The target is a DUF4174 domain-containing protein from Gammaproteobacteria, and the sequence used may represent a single domain of it. The site combines a helical segment, strand residues and neighbouring loops. The binder is an 88-residue miniprotein.

Target sequence: MKWLNDAIGRPAVLAVTFLWFGSVFAGEQGMRSLSDFQWRNRLILVEGASEPDQRVETLRRYAAGIDDRDIVWFVAGDQGIHSNLEEPDRDLQRDVRKTLNAQPGNISVVLIGKDGGVKQRSRGLDVAGIFALIDTMPMRKREMR

Starting binder sequence: MFSEELVKKVREVAVEAARKILEEVEEEEMGSEIVKSWARELAGAELQDRGIEKPKNVSKEVWNKWLNKKLDEVYEEVMKEVLKEKEK

The predicted pose of the binder on its target:
């Protein structure tokens, strides 16, 4: 087992070019499930705690890098779901919670790639680390061409 | 449900992507879900670059399910071929 075994999810080989879409709106036909974002956005799902949740503010501070990587994020707190989407659909909010509830109990952060696959599960939110991981992915490298 | 032309284009892209990924990984890692997902992402990016889009008469849900299944199936086929090529 070489570099791949040491770094599952980290291909040393892929150089891919990239492009950016603008902000996602909960529009006329609305995004009703996480699968509606497939091939458009990456997703960060965070299981929140009591409000105020410092992770909401952390994600807001990284807004430029988040927008550049087509990330939609959700923090599912005890009083509601926070997101960089304006007014997420009720069905979408339910799907976010269902997805988080399906995780092992020690996982509170899930990164989902544009292909709809989970790329990382973690106990804490490390936005800079998430950016670094995304920047190694083939679709991201094609976006940056 | 999907035209022969579309299926052929998707398969061609999927084969190319799978071979690119498999050239860069060790045999022991080829079956991992992460490596398969890299092939899926590369194929998806190439489909976008070539303008190969969801047919208008198909919902996003049906398309995404079909596409991911097709990409994963092609990956498995190519992986088996690559493994056979490496046997001596």
């Amino acid at each position: 087992m070489k570099w791949l075994n040491d770094a599952i999810g980290r291909p040393a080989v892929l150089a891919v070019t990239f492009l950016w879409f603008g902000s996602v709106f909960a529009g006329e036909q609305g995004m009703r499930s996480l699968s509606d974002f497939q091939w458009r956005n990456r997703l960060i799902l965070v299981e929140g705690a009591s409000e105020p949740d410092q992770r909401v503010e952390t994600l807001r501070r990284y807004a430029a890098g988040i927008d550049d990587r087509d990330i939609v994020w959700f923090v599912a707190g005890d009083q509601g779901i926070h997101s960089n989407l304006e007014e997420p659909d009720r069905d979408l909010q339910r799907d976010v919670r269902k997805t988080l509830n399906a995780q092992p109990g020690n996982i509170s952060v899930v990164l989902i790639g544009k292909d709809g696959g989970v790329k990382q599960r973690s106990r804490g939110l490390d936005v800079a680390g998430i950016f670094a991981l995304i920047d190694t992915m083939p679709m991201r490298k094609r976006e940056m061409r | 449900m999907f035209s022969e032309e579309l299926v052929k284009k998707v398969r061609e892209v999927a084969v190319e992507a799978a071979r690119k990924i498999l050239e860069e990984v060790e045999e022991e890692e080829m079956g991992s879900e992460i490596v398969k997902s890299w092939a899926r992402e590369l194929a998806g990016a190439e489909l976008q670059d070539r303008g190969i889009e969801k047919p208008k008469n198909v919902s996003k849900e049906v398309w995404n399910k079909w596409l991911n299944k097709k990409l994963d199936e092609v990956y498995e086929e190519v992986m088996k071929e690559v493994l056979k090529e490496k046997e001596k």

On the target, the site runs from the loop bearing Gln38, Trp39 and Arg40, past Asp115 and Lys119, to a largely helical stretch that includes Pro138, Met139 and Arg142. The binder meets it with helices 2 and 3. All structures and effects on binding are computational predictions, and none has been measured. Each mutant is made from, and compared with, the best design so far, termed the template. Substitutions are always in the binder, and target residues are identified as such.

Glu41 to His, in helix 2, is predicted to be a large loss for binding. The glutamate forms a salt bridge with target Lys119 and lies against target Asp115, Met137 and Met139. The mutant cannot be placed reliably on the target, so its contacts are unknown, but a largely uncharged ring may fit this polar spot poorly.

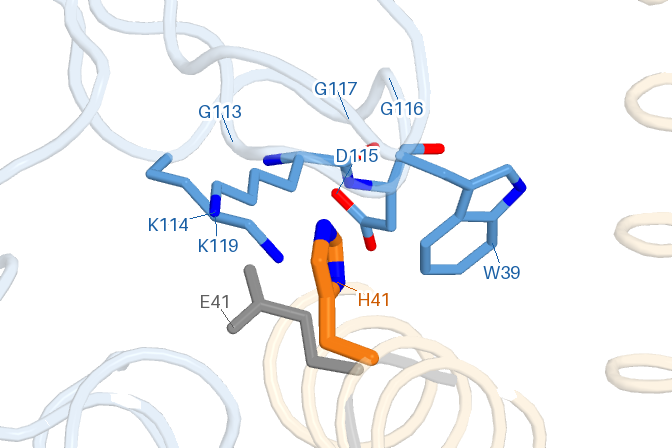
Glu41 to His laid onto the template's pose near target Asp115 and Lys119, with the old side chain in gray, the new in orange and target residues in blue. Each close-up shows one of several predicted models, with close polar atoms joined by dashes; the text counts only contacts that most of the models share.

For Glu28 to Asp with Glu29 to Gln, the computed effect on binding is neutral. These loop positions make no lasting contact with the target before or after, consistent with their tolerating conservative changes.

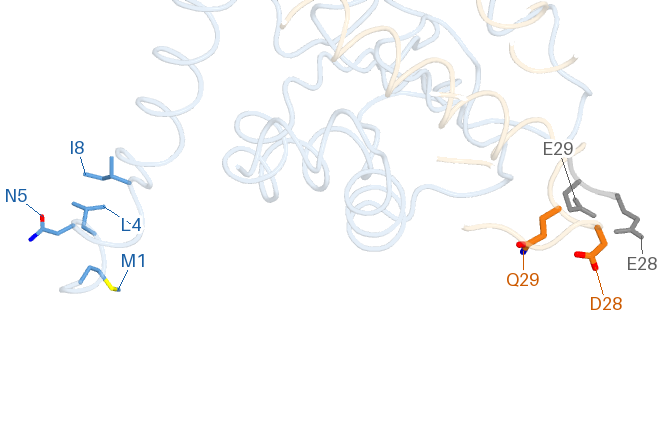
Glu28 to Asp and Glu29 to Gln, shown with target Met1, Leu4, Asn5 and Ile8.

After Leu67 to Asn, in helix 3, the modelled interface is less stable. The leucine rests against target Trp39, whereas the mutant has no well-defined binding mode. A small polar amide is probably a poor replacement for a hydrocarbon surface against the indole ring.

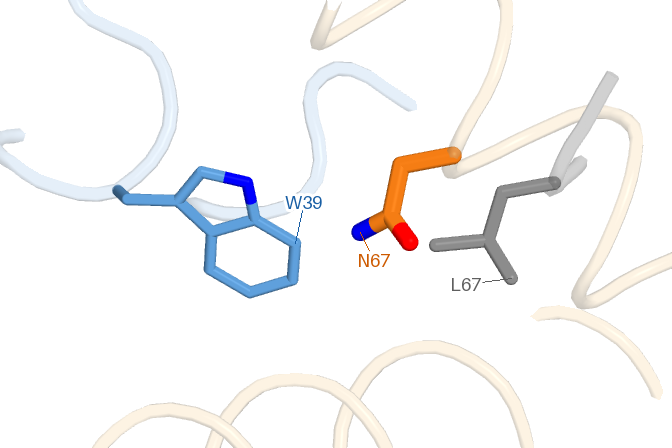
Leu67 to Asn, shown with target Trp39.

Asn68 to Glu is expected to render the binder far less potent at binding the target. From helix 3, the asparagine hydrogen bonds to target Gln38 and the backbone of target Asp115. No dependable complex emerges for the mutant. Glutamate cannot donate a hydrogen bond and would bring negative charge toward that aspartate, and either feature could be responsible.

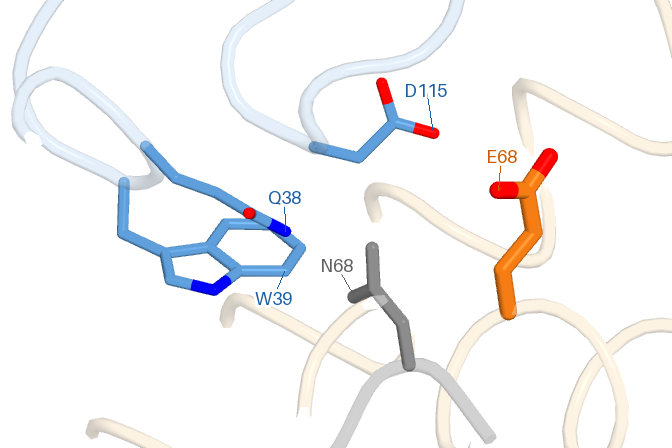
Asn68 to Glu, shown with target Gln38, Trp39 and Asp115.

With Glu24 to Arg, in helix 1, interaction with the target is predicted to be disfavoured. Neither side chain engages the target steadily, yet binder Gln48 and Asn64 lose their hydrogen bonds to the backbone of target Trp39 and Ser35, respectively. The effect appears indirect, and the contacts do not reveal its route.

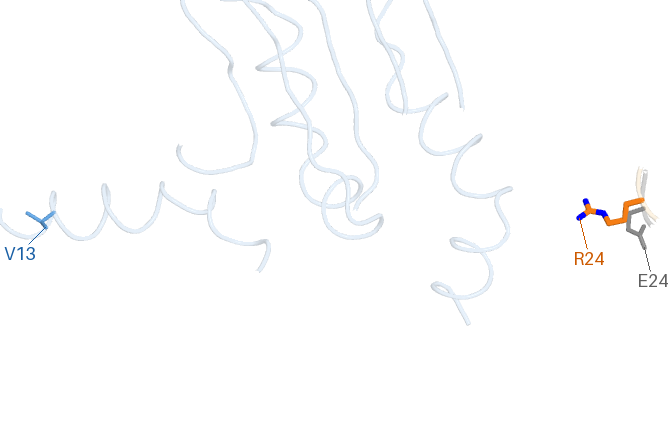
Glu24 to Arg, shown with target Val13.

Against the template, Glu46 to Gln loses on predicted binding. The helix 2 glutamate forms a salt bridge with target Arg142, which the glutamine only grazes. Added contact between binder Ser37 and target Lys119 does not compensate. Because the two side chains are similar in size, the missing charge is the likely cause.

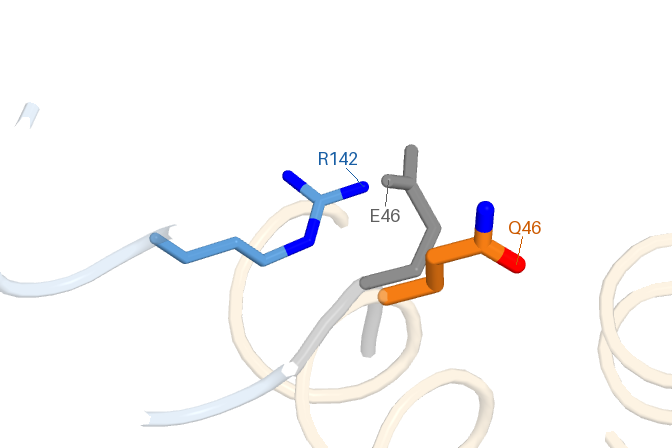
Glu46 to Gln, shown with target Arg142.

Ser32 to Asn with Glu41 to Asp is predicted to be a large gain for binding. Loop position 32 stays clear of the target. Asp41 keeps the salt bridge to target Lys119 and remains near target Asp115, but now touches target Pro138 and hydrogen bonds to the backbone of target Met139.

The binder also shifts. Its Ile34 reaches target Lys119 and its Ser37 adds hydrogen bonds to target Asp115 and Lys119, while its Gln48 and Asn64 give up bonds to the target backbone. The shorter acid may let helix 2 seat better, although neither substitution is tested alone. This mutant becomes the template.

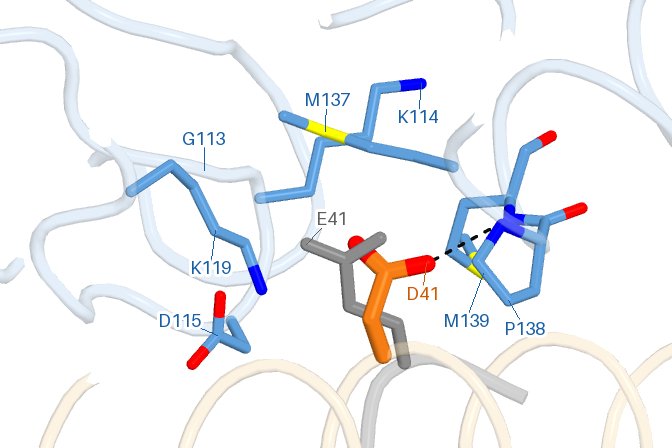
Glu41 to Asp, shown with target Asp115, Lys119, Pro138 and Met139.

For Asp41 to Tyr, the computed effect on binding is strongly unfavourable. The aspartate links target Lys119 with the backbone of target Met139, and without it the binder finds no convincing placement. Together with the histidine result, this suggests that the position cannot accommodate an aromatic ring.

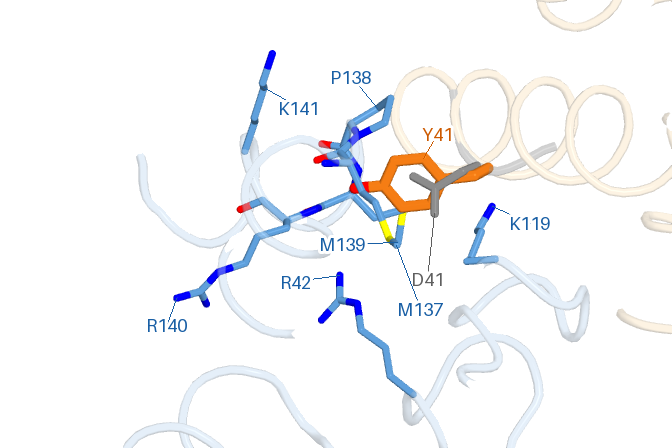
Asp41 to Tyr laid onto the template's pose, with target Lys119 and Met137 to Lys141.

After Ala45 to Val, in helix 2, the modelled interface is much less stable. Alanine fits against target Pro138 and Met139, but valine retains only the methionine, and the binder moves. Despite some new contacts, binder Ile34, Ser37 and Trp38 disengage from target Lys119, Asp115 and Leu133, respectively. The branched side chain is probably too bulky for so close an approach.

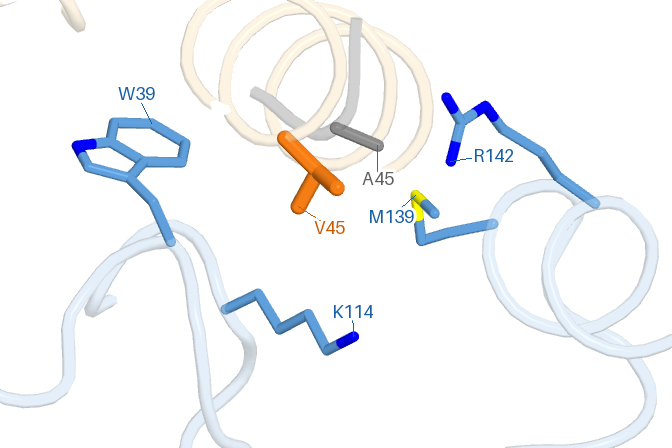
Ala45 to Val with the old binder laid onto the new pose, showing target Trp39, Met139 and Arg142.

Gln48 to Met, in helix 2, is expected to render the binder more potent at binding the target. Both side chains lie against target Arg142, and the mutant adds a hydrogen bond to it from the backbone of residue 48. Elsewhere, binder Asp41 gains close contact with target Lys119, and binder Lys60 draws away from the like-charged target Arg40. Flexible, nonpolar methionine may better suit the aliphatic part of Arg142. The substitution is carried forward.

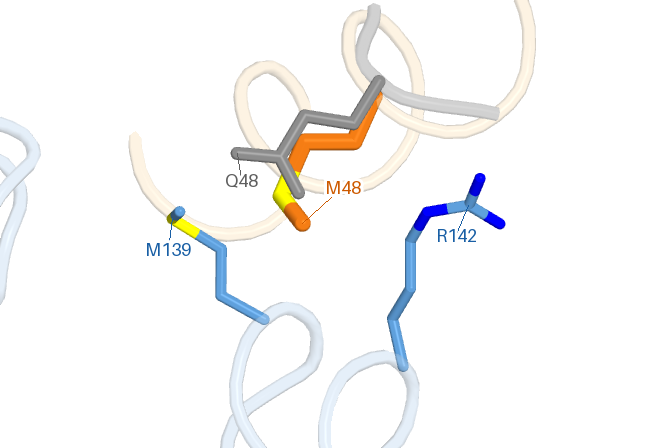
Gln48 to Met, shown with target Met139 and Arg142.

With Ile34 to Val and Asp49 to Asn, both in helix 2, interaction with the target is predicted to be essentially unaffected. Valine preserves the contact with target Lys119. Asn49 trades salt bridges to target Arg142 and Arg145 for a hydrogen bond to Arg142, and binder Leu67 and Leu71 lose touch with target Trp39. The contacts do not explain why these losses cost so little, and the template is retained.

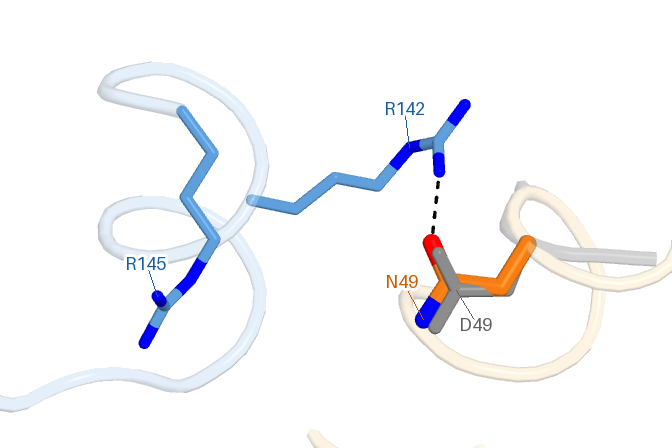
Asp49 to Asn, shown with target Arg142 and Arg145.

Against the template, Gly44 to Ile with Leu67 to Lys loses heavily on predicted binding. In helix 2, isoleucine presses on target Trp39 and Met139, which glycine scarcely reaches, while Lys67 abandons the leucine's contact with Trp39. Binder Ile34 and Ser37 find new partners around target Val118, but binder Trp38 leaves target Thr136 and Pro138. Crowding at position 44, lost nonpolar contact at 67, or both may be responsible.

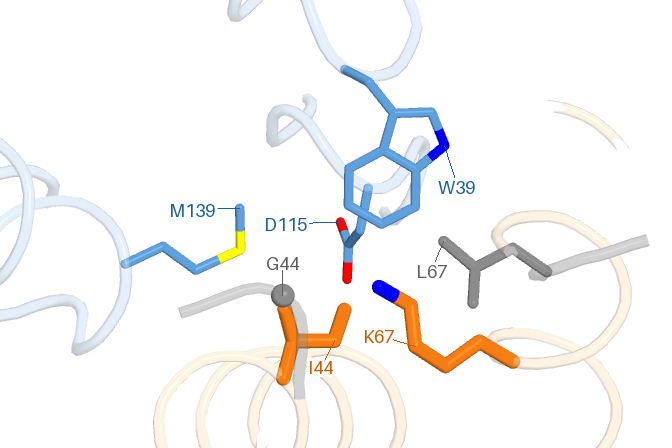
Gly44 to Ile and Leu67 to Lys, shown with target Trp39, Asp115 and Met139.

Ser37 to Gly with Asp41 to Asn is predicted to make little difference to binding. Glycine gives up the serine's hydrogen bond to target Asp115 but still bonds to target Lys119 through its backbone. Asn41 loses the salt bridge to that lysine, keeps the bond to the backbone of target Met139, and hydrogen bonds to Asp115, where the aspartate faced a like charge. These changes may offset one another, suggesting that charge at position 41 is dispensable in this combination. The template is unchanged.

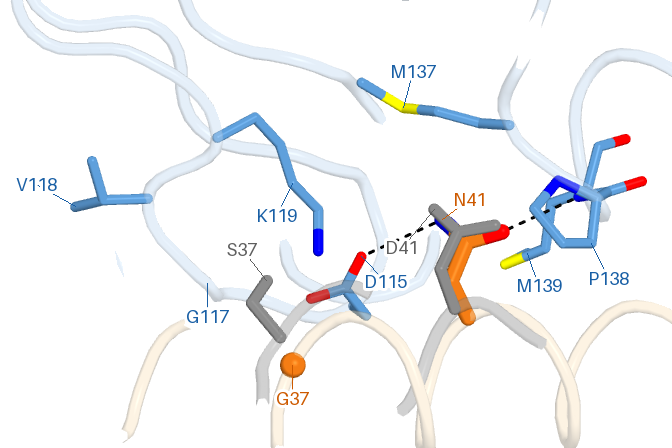
Ser37 to Gly and Asp41 to Asn, shown with target Asp115, Lys119 and Met139.

For Gly44 to Ile with Met48 to Thr, the computed effect on binding is strongly unfavourable. The template has glycine just within reach of target Trp39 and Met139, and methionine against target Arg142, but the mutant's position is unresolved. Ile44 recurs in two poorly performing mutants, which hints at a lack of room, although it is never tested alone.

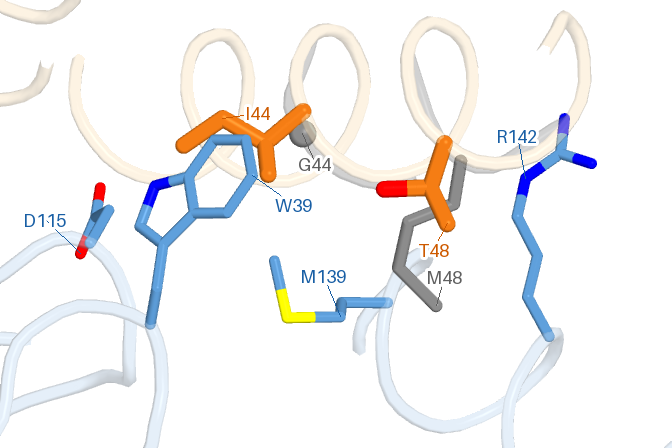
Gly44 to Ile and Met48 to Thr, shown with target Trp39, Met139 and Arg142.

After Glu28 to Lys, the modelled interface is less stable. This loop residue has no persistent target contact in either form, so contacts offer no explanation. As aspartate was tolerated here in an earlier pair, the charge reversal may matter, perhaps through long-range repulsion from the site's basic residues.

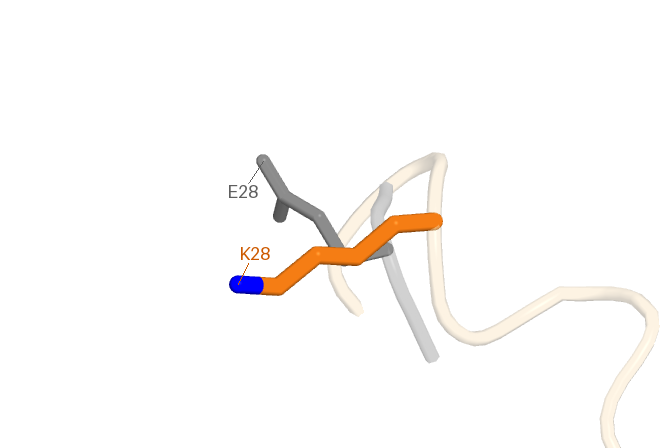
Glu28 to Lys, with no target residue near enough to be drawn.

Glu23 to Tyr, Trp38 to Tyr and Lys60 to Glu together are expected to render the binder neither more nor less potent at binding. Position 23, in helix 1, remains off the interface. In helix 2, Tyr38 keeps the tryptophan's contacts with target Lys119, Met137 and Pro138 but not those with target Leu133 and Thr136. In helix 3, Glu60 replaces a like-charge approach to target Arg40 with a salt bridge. That bridge brings no evident net benefit, and none of the substitutions is kept.

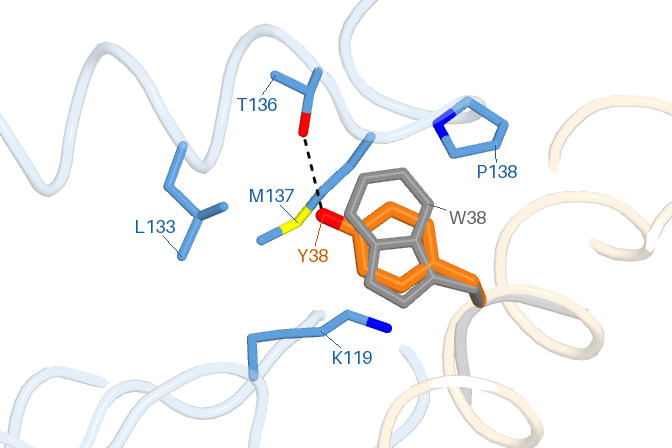
Trp38 to Tyr with the old binder laid onto the new pose, showing target Lys119, Leu133 and Thr136 to Pro138.

With Trp38 to Tyr alone, interaction with the target is predicted to be about the same. The smaller ring again covers target Lys119, Met137 and Pro138 without reaching target Leu133, and here it hydrogen bonds to target Thr136. Binder Asp41 fits less closely against Lys119. Either aromatic residue appears adequate, and tryptophan stays in the template.

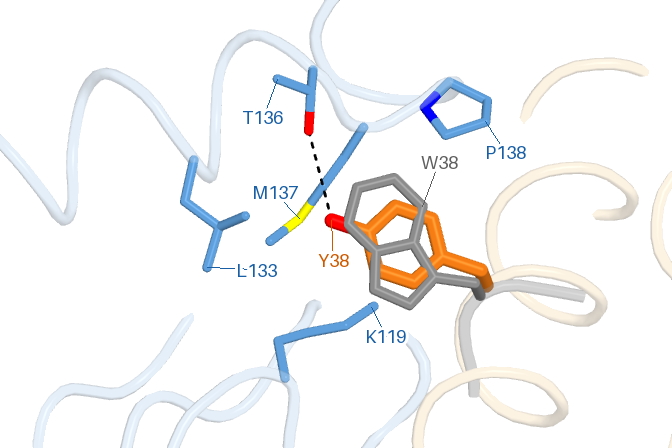
Trp38 to Tyr, shown with target Lys119, Leu133, Thr136, Met137 and Pro138.

Against the template, the combination of Glu53 to Lys, Asn68 to Ser and Met79 to Arg wins on predicted binding. Loop position 53 and helix 3 position 79 form no stable target contacts. Ser68 keeps the asparagine's hydrogen bond to target Trp39 and exchanges the bond to the backbone of target Asp115 for one to target Gln38. A small hydroxyl may suit this loop, but the distant substitutions could also contribute. All three enter the template.

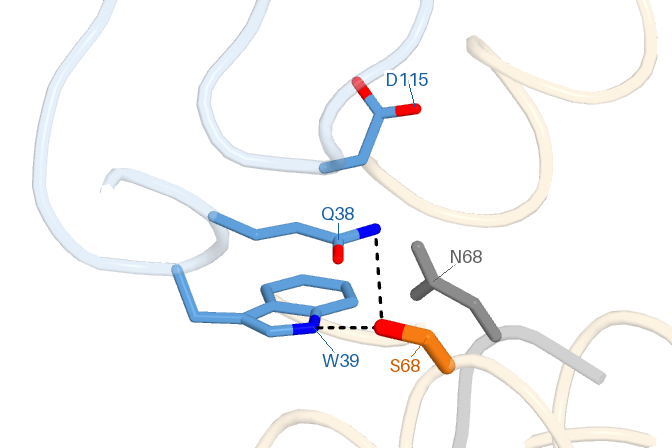
Asn68 to Ser, shown with target Gln38, Trp39 and Asp115.

Asp41 to Glu, Lys53 to Glu and Ser68 to Asn, each restoring a starting residue, together are predicted to be a loss for binding. Glu41 retains the aspartate's contacts, including the bond to the backbone of target Met139, and adds target Met137. Asn68 swaps target Gln38 for the backbone of target Asp115, position 53 remains out of contact, and binder Trp38 loses target Thr136. Shorter side chains at 41 and 68 may fit better, but the individual contributions cannot be separated.

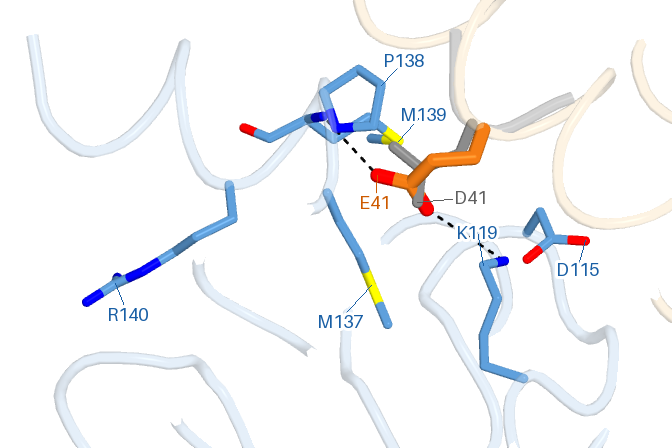
Asp41 to Glu, shown with target Asp115, Lys119, Met137, Pro138 and Met139.

The best design overall carries Ser32 to Asn, Glu41 to Asp, Gln48 to Met, Glu53 to Lys, Asn68 to Ser and Met79 to Arg. Its interface is modelled with confidence, and it is predicted to bind far better than the starting design.

Final binder sequence: MFSEELVKKVREVAVEAARKILEEVEEEEMGNEIVKSWARDLAGAELMDRGIKKPKNVSKEVWNKWLSKKLDEVYEEVRKEVLKEKEK

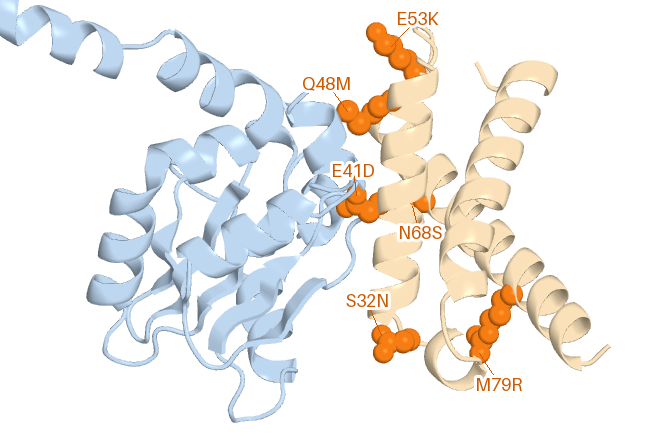
The final complex, with the target in pale blue, the binder in pale orange and side chains that differ from the start as orange spheres.

For this target, the predictions favour a binder whose helix 2 lies close against target Lys119, Pro138 and Met139. Position 41 suits a short polar side chain that can reach the Met139 backbone, with aspartate in the best design and asparagine tolerated alongside Gly37. Position 38 accepts tryptophan or tyrosine, and alanine at 45 and probably glycine at 44 leave room for the close approach. Target Arg142 is best met by an acid at 46 and methionine at 48, while the charge at 49 seems less important. On helix 3, the predictions favour leucine at 67 against target Trp39 and a small, neutral hydrogen-bonding residue at 68. They argue against rings at 41, branched bulk at 45 and probably 44, polar residues at 67, glutamate at 68, and reversing the charge at 24 or 28, even though those two positions make no steady contact with the target.